User: How can an antibody grip a site where greasy helical surfaces adjoin a loop bearing both an acid and aromatic rings? The target is a DUF982 domain-containing protein from Paracoccaceae.

Target sequence: MEDQATGLRTIRPVAYQETDNRFRIVSDANGMGKALIEHCDFFDTNYLRAARSCIAFAEGNATPEKVRADFIQALMSAGVFVREG

Starting antibody Fv: VH: QVQLQQSGPRLVRPSQTLSLTCAISGDSISNSRAAWSWIRQSPSRGLEWLGRTYYLGRWYNDYAVSVKSRITVNPDTSRNQFTLQLNSVTPEDTALYYCARMWVEEVLSLIPSIAYWGQGTLVTVSS VL: QSALTQPASVSGSPGQSITISCTGTSSNIGGGQFVNWYQQHPDKAPKVLLYEDSKRASGVSSRFSGSKSGNTASLTISGLQAEDQADYHCSSYASNGQLVFGGGTKLTVL

This is the structural model for those sequences.
Amino acid sequence: MEDQATGLRTIRPVAYQETDNRFRIVSDANGMGKALIEHCDFFDTNYLRAARSCIAFAEGNATPEKVRADFIQALMSAGVFVREG
Amino acid sequence: QVQLQQSGPRLVRPSQTLSLTCAISGDSISNSRAAWSWIRQSPSRGLEWLGRTYYLGRWYNDYAVSVKSRITVNPDTSRNQFTLQLNSVTPEDTALYYCARMWVEEVLSLIPSIAYWGQGTLVTVSS
Amino acid sequence: QSALTQPASVSGSPGQSITISCTGTSSNIGGGQFVNWYQQHPDKAPKVLLYEDSKRASGVSSRFSGSKSGNTASLTISGLQAEDQADYHCSSYASNGQLVFGGGTKLTVL
Repeated sequence: MEDQATGLRTIRPVAYQETDNRFRIVSDANGMGKALIEHCDFFDTNYLRAARSCIAFAEGNATPEKVRADFIQALMSAGVFVREG
Repeated sequence: QVQLQQSGPRLVRPSQTLSLTCAISGDSISNSRAAWSWIRQSPSRGLEWLGRTYYLGRWYNDYAVSVKSRITVNPDTSRNQFTLQLNSVTPEDTALYYCARMWVEEVLSLIPSIAYWGQGTLVTVSS
Repeated sequence: QSALTQPASVSGSPGQSITISCTGTSSNIGGGQFVNWYQQHPDKAPKVLLYEDSKRASGVSSRFSGSKSGNTASLTISGLQAEDQADYHCSSYASNGQLVFGGGTKLTVL
């Protein structure tokens, strides 16, 4: 998955609850990385797996589907509400 | 800039509790981007992570399997410091003890590393 | 025994390149776990040299590089200099979340 206008690799968007009153939508590695740092336990094994996948995805070494699944699991492990498509 | 200052006794007798303190300046012990660890070093075992404490909406503790039954790491938010207590020490616990701050380096640098270390405290366990 | 295996010592002459290996298992390196490297001069605390296998910490010379393949991570120092004489330690987060270190490598510059 790519955004042809930017050349950046993208995932099918993920909406997660950032605050009580706000959802944030994430579609690329940078957005996923910021969400992981802001919300997750850095030592949780789901976090560590998502962190590795996010870096690999940015480098072209992981599929959009793999990183999206790992990212969602890490947010859920941190207690963050996620709207799945 | 972050500085970690260690204090505590350098000689402990077998079966007693080893207690060390690490005072933090230039950062808060409640910083949600950081974790506060104890690591020791000996000629026979090299560097050995012992445990950590960190705050992510509540306090977490993780301990190395090898010492889990004897170790406690406690934060003290009022003094901005954290402690190591290692119970029932033997001469095999003789080592150079470091406190350390673990944190992520950059936005896409998501794996914690140790950038700040205390000065080290050589603790000898002998009778 | 350390969870990660490093050679106890390595030596080289000024200007040479040397490589220090760090070998584990699928549970601590081979499963994609990132490796960090620390440099430690005598009577000093370790300092981070490389993180995430190959990224240099702030202020670290480009003479230091890292790689990883299978169960083995490698630190390479090119253009060896006298001040590179130190102990070098690798670490990773194992699959069970434990932070593990190698036994350390003493680099001697002859």

Expert: It has to cover nonpolar surface while offering partners to any polar groups it shields from water. The structures and binding effects described here are computed, and only experiments could confirm them. Numbering runs sequentially along each chain, without an antibody numbering scheme.

User: What does heavy-chain R52Y do?

Expert: It is predicted to impair binding severely, so the starting design stays. The CDR-H2 arginine rests against target F43, whereas the tyrosine mutant cannot be placed reliably on the target, leaving no contacts to explain the loss.

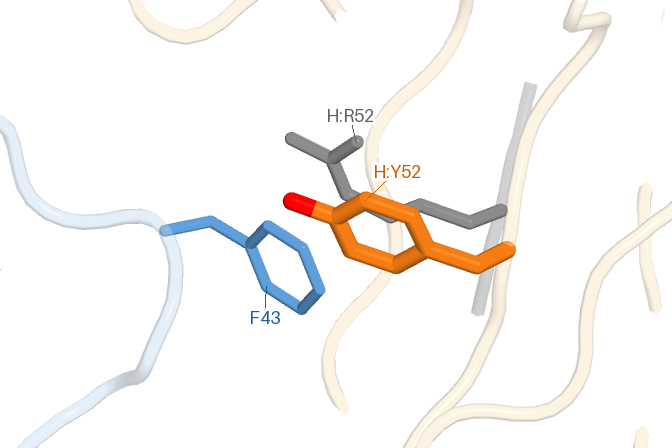
Heavy-chain R52Y beside target F43, with the old side chain gray, the new one orange and the target blue. The close-ups each come from a single predicted structure, whose polar contacts are dashed; only those that persist from model to model count as bonds in the text.

User: And heavy-chain S30E?

Expert: Predicted affinity is essentially unchanged, and serine stays. Neither side chain at this CDR-H1 position engages the target consistently, so the added charge apparently finds no partner.

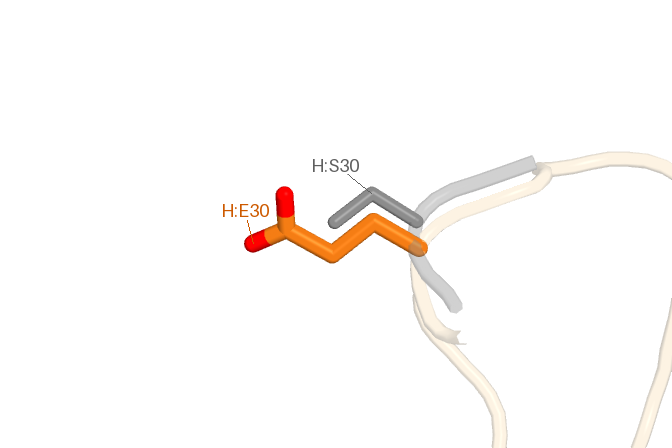
Heavy-chain S30E, with no target residue near enough to draw.

User: What about heavy-chain R52M?

Expert: This mutant is far inferior by the score and is dropped. Methionine is flexible like arginine but lacks the flat, charged tip that could suit the ring of target F43. Its binding geometry is uncertain, however, so the cause remains open.

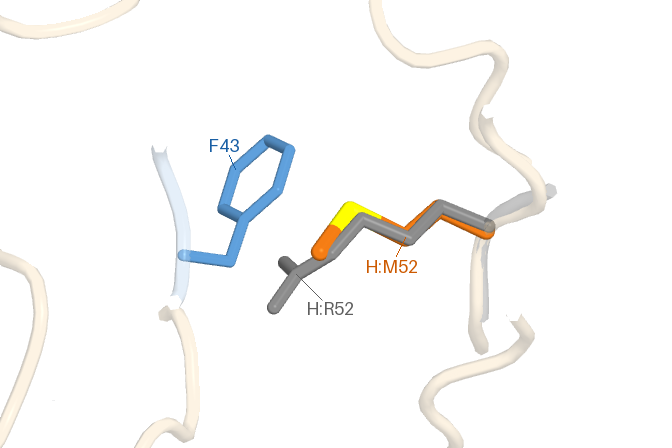
Heavy-chain R52M overlaid on the earlier design's pose, beside target F43.

User: How does heavy-chain L56K fare?

Expert: Predicted affinity increases, making this the best design so far. In CDR-H2, leucine lies against target D41, a nonpolar group beside an acid. Lysine instead hydrogen-bonds to the backbone of target I37 and C40 and leans on C40. Its ammonium group probably suits the carbonyl oxygens left available where the helix gives way to a loop.

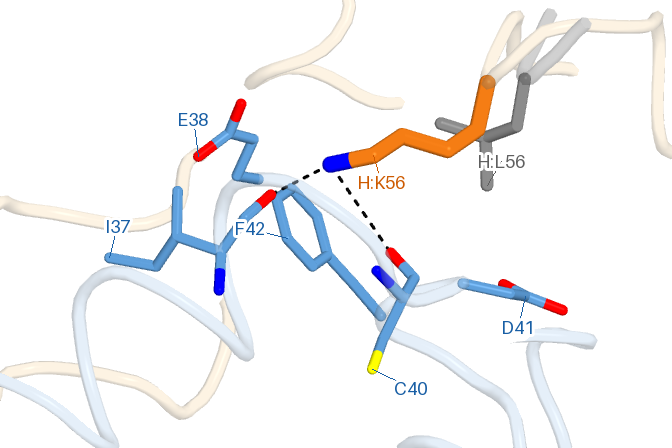
Heavy-chain L56K with target I37, E38, C40, D41 and F42.

User: With L56K in place, what does heavy-chain S32A do?

Expert: The modelled interaction holds about level, and the mutation is not kept. Serine and alanine in CDR-H1 both merely graze target F42. Heavy-chain K56 eases away from target C40, and light-chain E52 from target I55, at no evident cost.

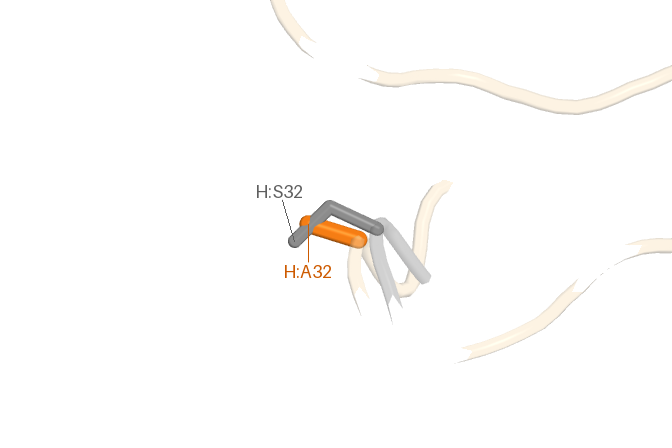
Heavy-chain S32A, with no target residue within drawing range.

User: What happens with heavy-chain Y54I?

Expert: It is comparable by the score, so tyrosine stays. This CDR-H2 tyrosine hydrogen-bonds to target D41 and touches D41 and F43; isoleucine loses the bond and touches D41 and F42. Several surrounding contacts disappear, but heavy-chain R52 gains a salt bridge to target D41 and heavy-chain W49 meets target F43, which may compensate.

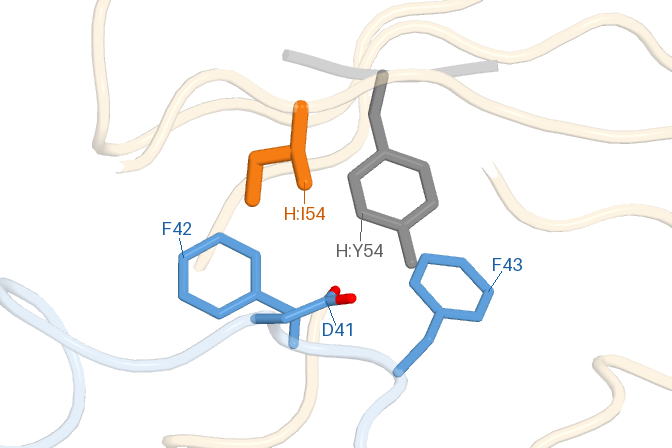
Heavy-chain Y54I with target D41, F42 and F43.

User: And heavy-chain L110F?

Expert: The mutation is predicted to destabilize the complex, and leucine is retained. From CDR-H3, leucine nestles among target G33, I37, A51, C54 and I55, with a backbone hydrogen bond to target Y47. Phenylalanine preserves all this and also presses on Y47, but contacts shift elsewhere, with heavy-chain M102 leaving target F43. The rigid ring may be too bulky for this space between helices.

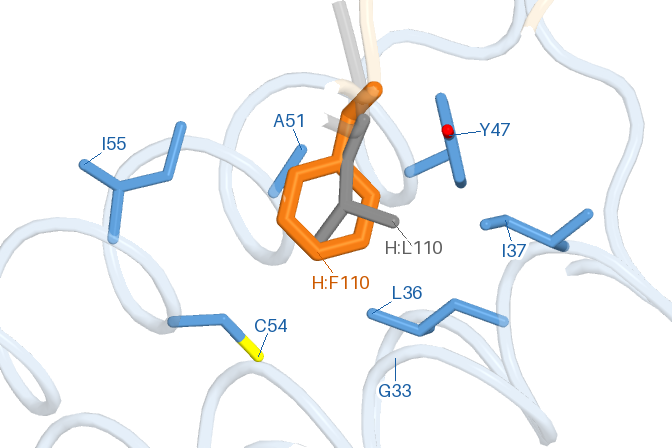
Heavy-chain L110F among target G33, I37, Y47, A51, C54 and I55.

User: What about heavy-chain Y54I+K56L+Y60K?

Expert: The modelled interaction gets weaker, so none is carried forward. In CDR-H2, K60 forms a salt bridge with target D41 where tyrosine simply rests against it. Meanwhile, heavy-chain I54 gives up the hydrogen bond to D41, and heavy-chain L56 those to the target backbone. Undoing the favorable L56K plausibly contributes, though the effects are not separated here.

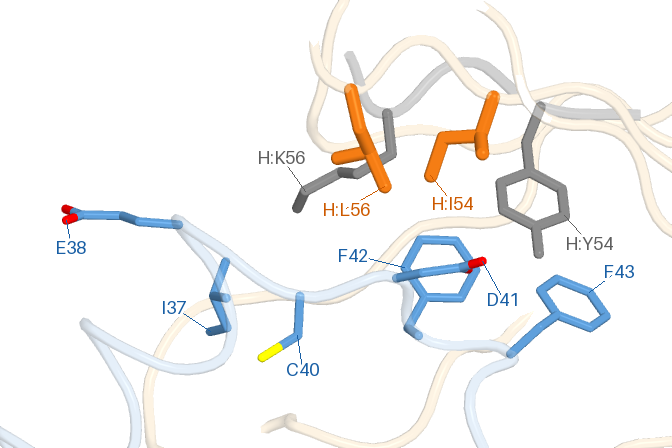
Heavy-chain K56L and Y54I with target I37, E38, C40, D41, F42 and F43.

User: How does heavy-chain S32A+L108S+L110F compare?

Expert: Predicted affinity decreases, and the set is discarded. In CDR-H3, S108 loses leucine's contact with target A29, while F110 again lies against target Y47. Heavy-chain A32 only skims target F42. Since L110F is unfavorable alone and S32A neutral, the phenylalanine is a likely contributor; the share of L108S is unknown.

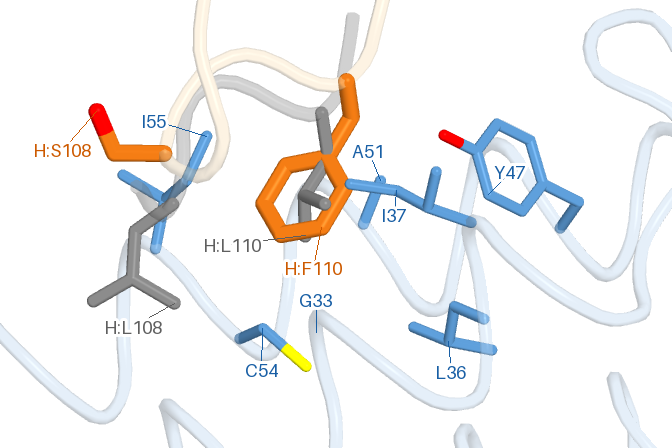
Heavy-chain L110F and L108S with target G33, I37, Y47, A51, C54 and I55.

User: What does heavy-chain V104M do?

Expert: It is predicted to impair binding, so valine remains. This CDR-H3 valine spans target I37 and F42, but methionine retains only F42. A compact, branched side chain seems to fit the junction of helix and loop better than a long, flexible one.

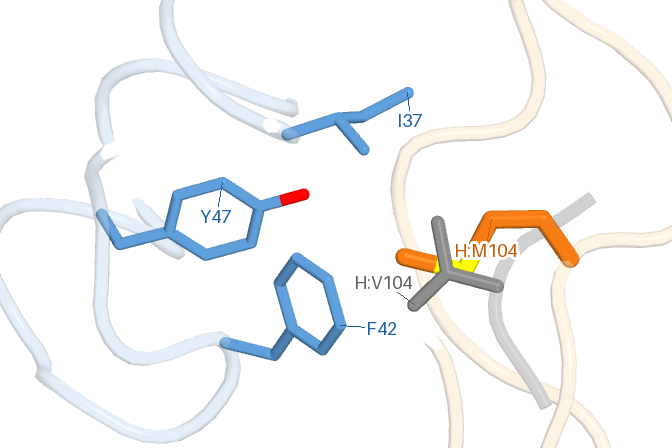
Heavy-chain V104M with target I37, F42 and Y47.

User: And heavy-chain S32I?

Expert: Predicted affinity hardly moves, and serine stays. Isoleucine extends toward target I37 and E38 as well as F42, but only brushes them. Taken with the alanine mutant, this suggests a tolerant position at the rim of the interface.

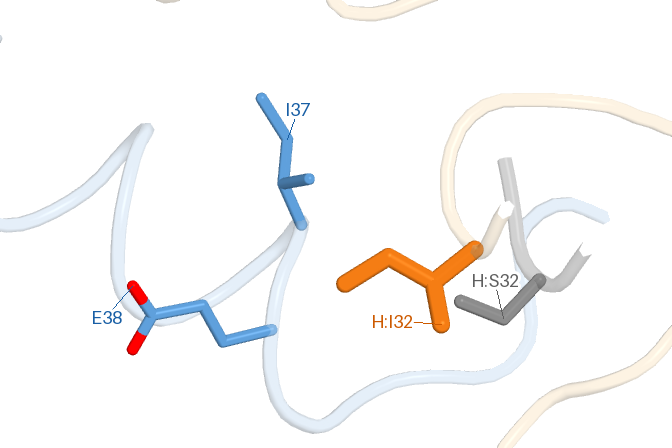
Heavy-chain S32I near target I37 and E38.

User: What happens with heavy-chain A35V?

Expert: This mutation is predicted to stabilize the complex and joins L56K in the best design so far. Alanine in CDR-H1 touches only target F43, while valine reaches both F42 and F43. Its extra methyl groups probably fill space beside the rings. Nearby, heavy-chain K56 shifts its packing from target C40 to F42, and heavy-chain M102 loses touch with target F43.

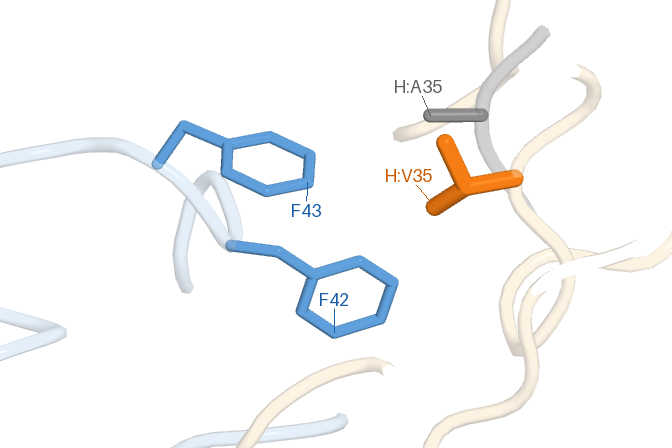
Heavy-chain A35V beside target F42 and F43.

User: On that background, what about heavy-chain M102I?

Expert: The mutant is superior by the score, so I102 is carried forward. Neither residue at this CDR-H3 position holds a consistent target contact in this comparison, so direct contacts do not explain the gain. Isoleucine may reshape the loop: heavy-chain L110 gains target L36 and heavy-chain I111 gains target L48, while heavy-chain R33 and V104 lose target I37.

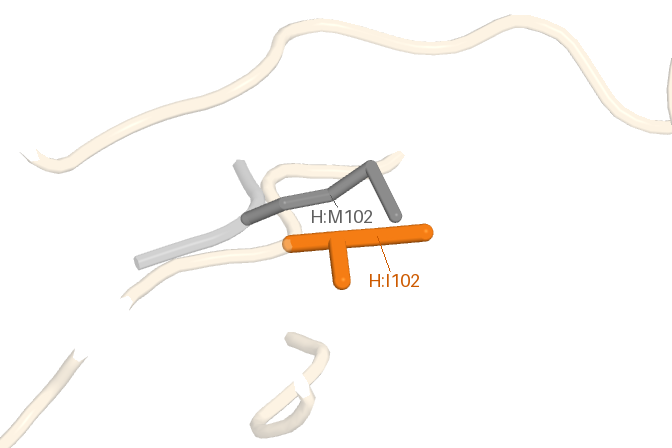
Heavy-chain M102I, with no target residue close enough to show.

User: How does heavy-chain R52Y+E106S+S113F fare?

Expert: The modelled interaction gets stronger, and all three enter the best design so far. Heavy-chain Y52 keeps arginine's contact with target F43 and adds a hydrogen bond to target D41. In CDR-H3, S106 lightly brushes target I37 where glutamate has no lasting contact, and position 113 engages the target neither before nor after.

No single mutation can take the credit. R52Y alone is strongly unfavorable in the starting design, so its effect appears to depend on its companions, the mutations already kept, or both.

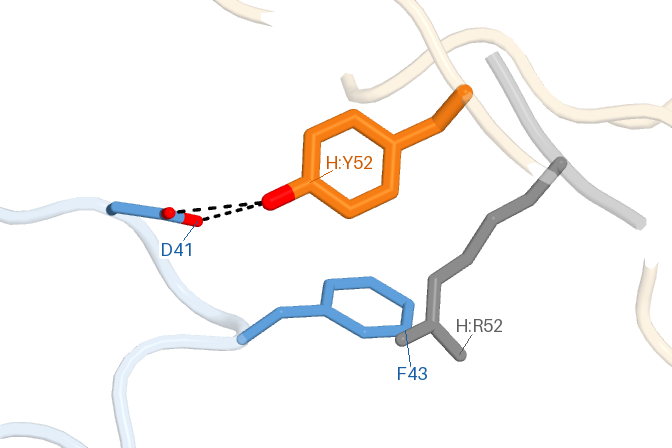
Heavy-chain R52Y with target D41 and F43.

User: And heavy-chain L110K?

Expert: Predicted affinity decreases sharply, so leucine stays. Lysine keeps the backbone hydrogen bond to target Y47 and still meets target G33, A51 and C54, but loses I37. Heavy-chain L108 also parts from target A29. The likely penalty is burying a charge in a nonpolar hollow with nothing to neutralize it.

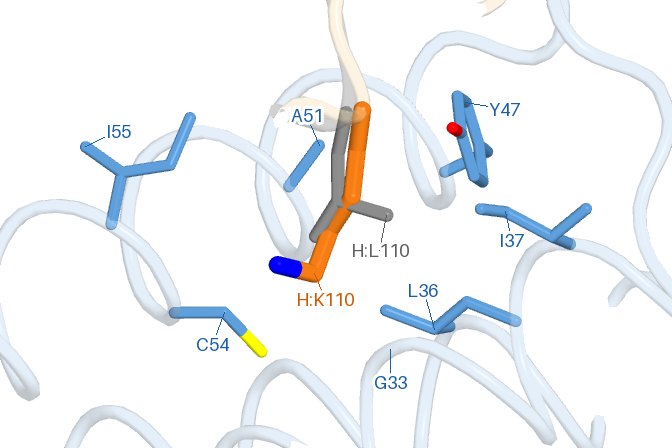
Heavy-chain L110K among target G33, I37, Y47, A51, C54 and I55.

User: Which design is best overall?

Expert: The one carrying heavy-chain A35V+R52Y+L56K+M102I+E106S+S113F, with the light chain unchanged. It is far superior to the start by the score, and its interface is predicted with confidence.

Its sequence is: VH: QVQLQQSGPRLVRPSQTLSLTCAISGDSISNSRAVWSWIRQSPSRGLEWLGYTYYKGRWYNDYAVSVKSRITVNPDTSRNQFTLQLNSVTPEDTALYYCARIWVESVLSLIPFIAYWGQGTLVTVSS VL: QSALTQPASVSGSPGQSITISCTGTSSNIGGGQFVNWYQQHPDKAPKVLLYEDSKRASGVSSRFSGSKSGNTASLTISGLQAEDQADYHCSSYASNGQLVFGGGTKLTVL

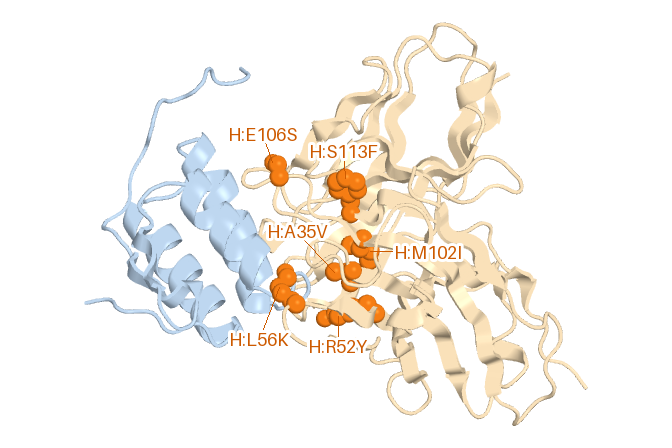
The whole final complex, with the target pale blue, the binder pale orange and side chains that differ from the start as orange spheres.

User: What does this target want from a binder?

Expert: Against the helices, the predictions favor branched, nonpolar side chains. Heavy-chain L110 sits among target G33, I37, A51 and C54, and heavy-chain V104 bridges target I37 and F42. Aromatic residues add cover, with light-chain F34 on target R52 and I55 and light-chain Y93 on target F43 and L48, although no mutant tests them.

At the target loop, the predictions favor snug packing around the rings and hydrogen-bond donors for the polar groups. In the final model, heavy-chain V35 meets target F42, and heavy-chain W49, Y52 and I102 meet target F43. Heavy-chain K56 bonds to the backbone of target I37 and C40. Heavy-chain Y52 and Y54 bond to target D41, though Y52 is favored only in combination and position 54 tolerates isoleucine in an earlier design.

The predictions argue against lysine or phenylalanine at heavy-chain 110, methionine at 104, a return to leucine at 56, and tyrosine or methionine at 52 as a lone change to the starting design.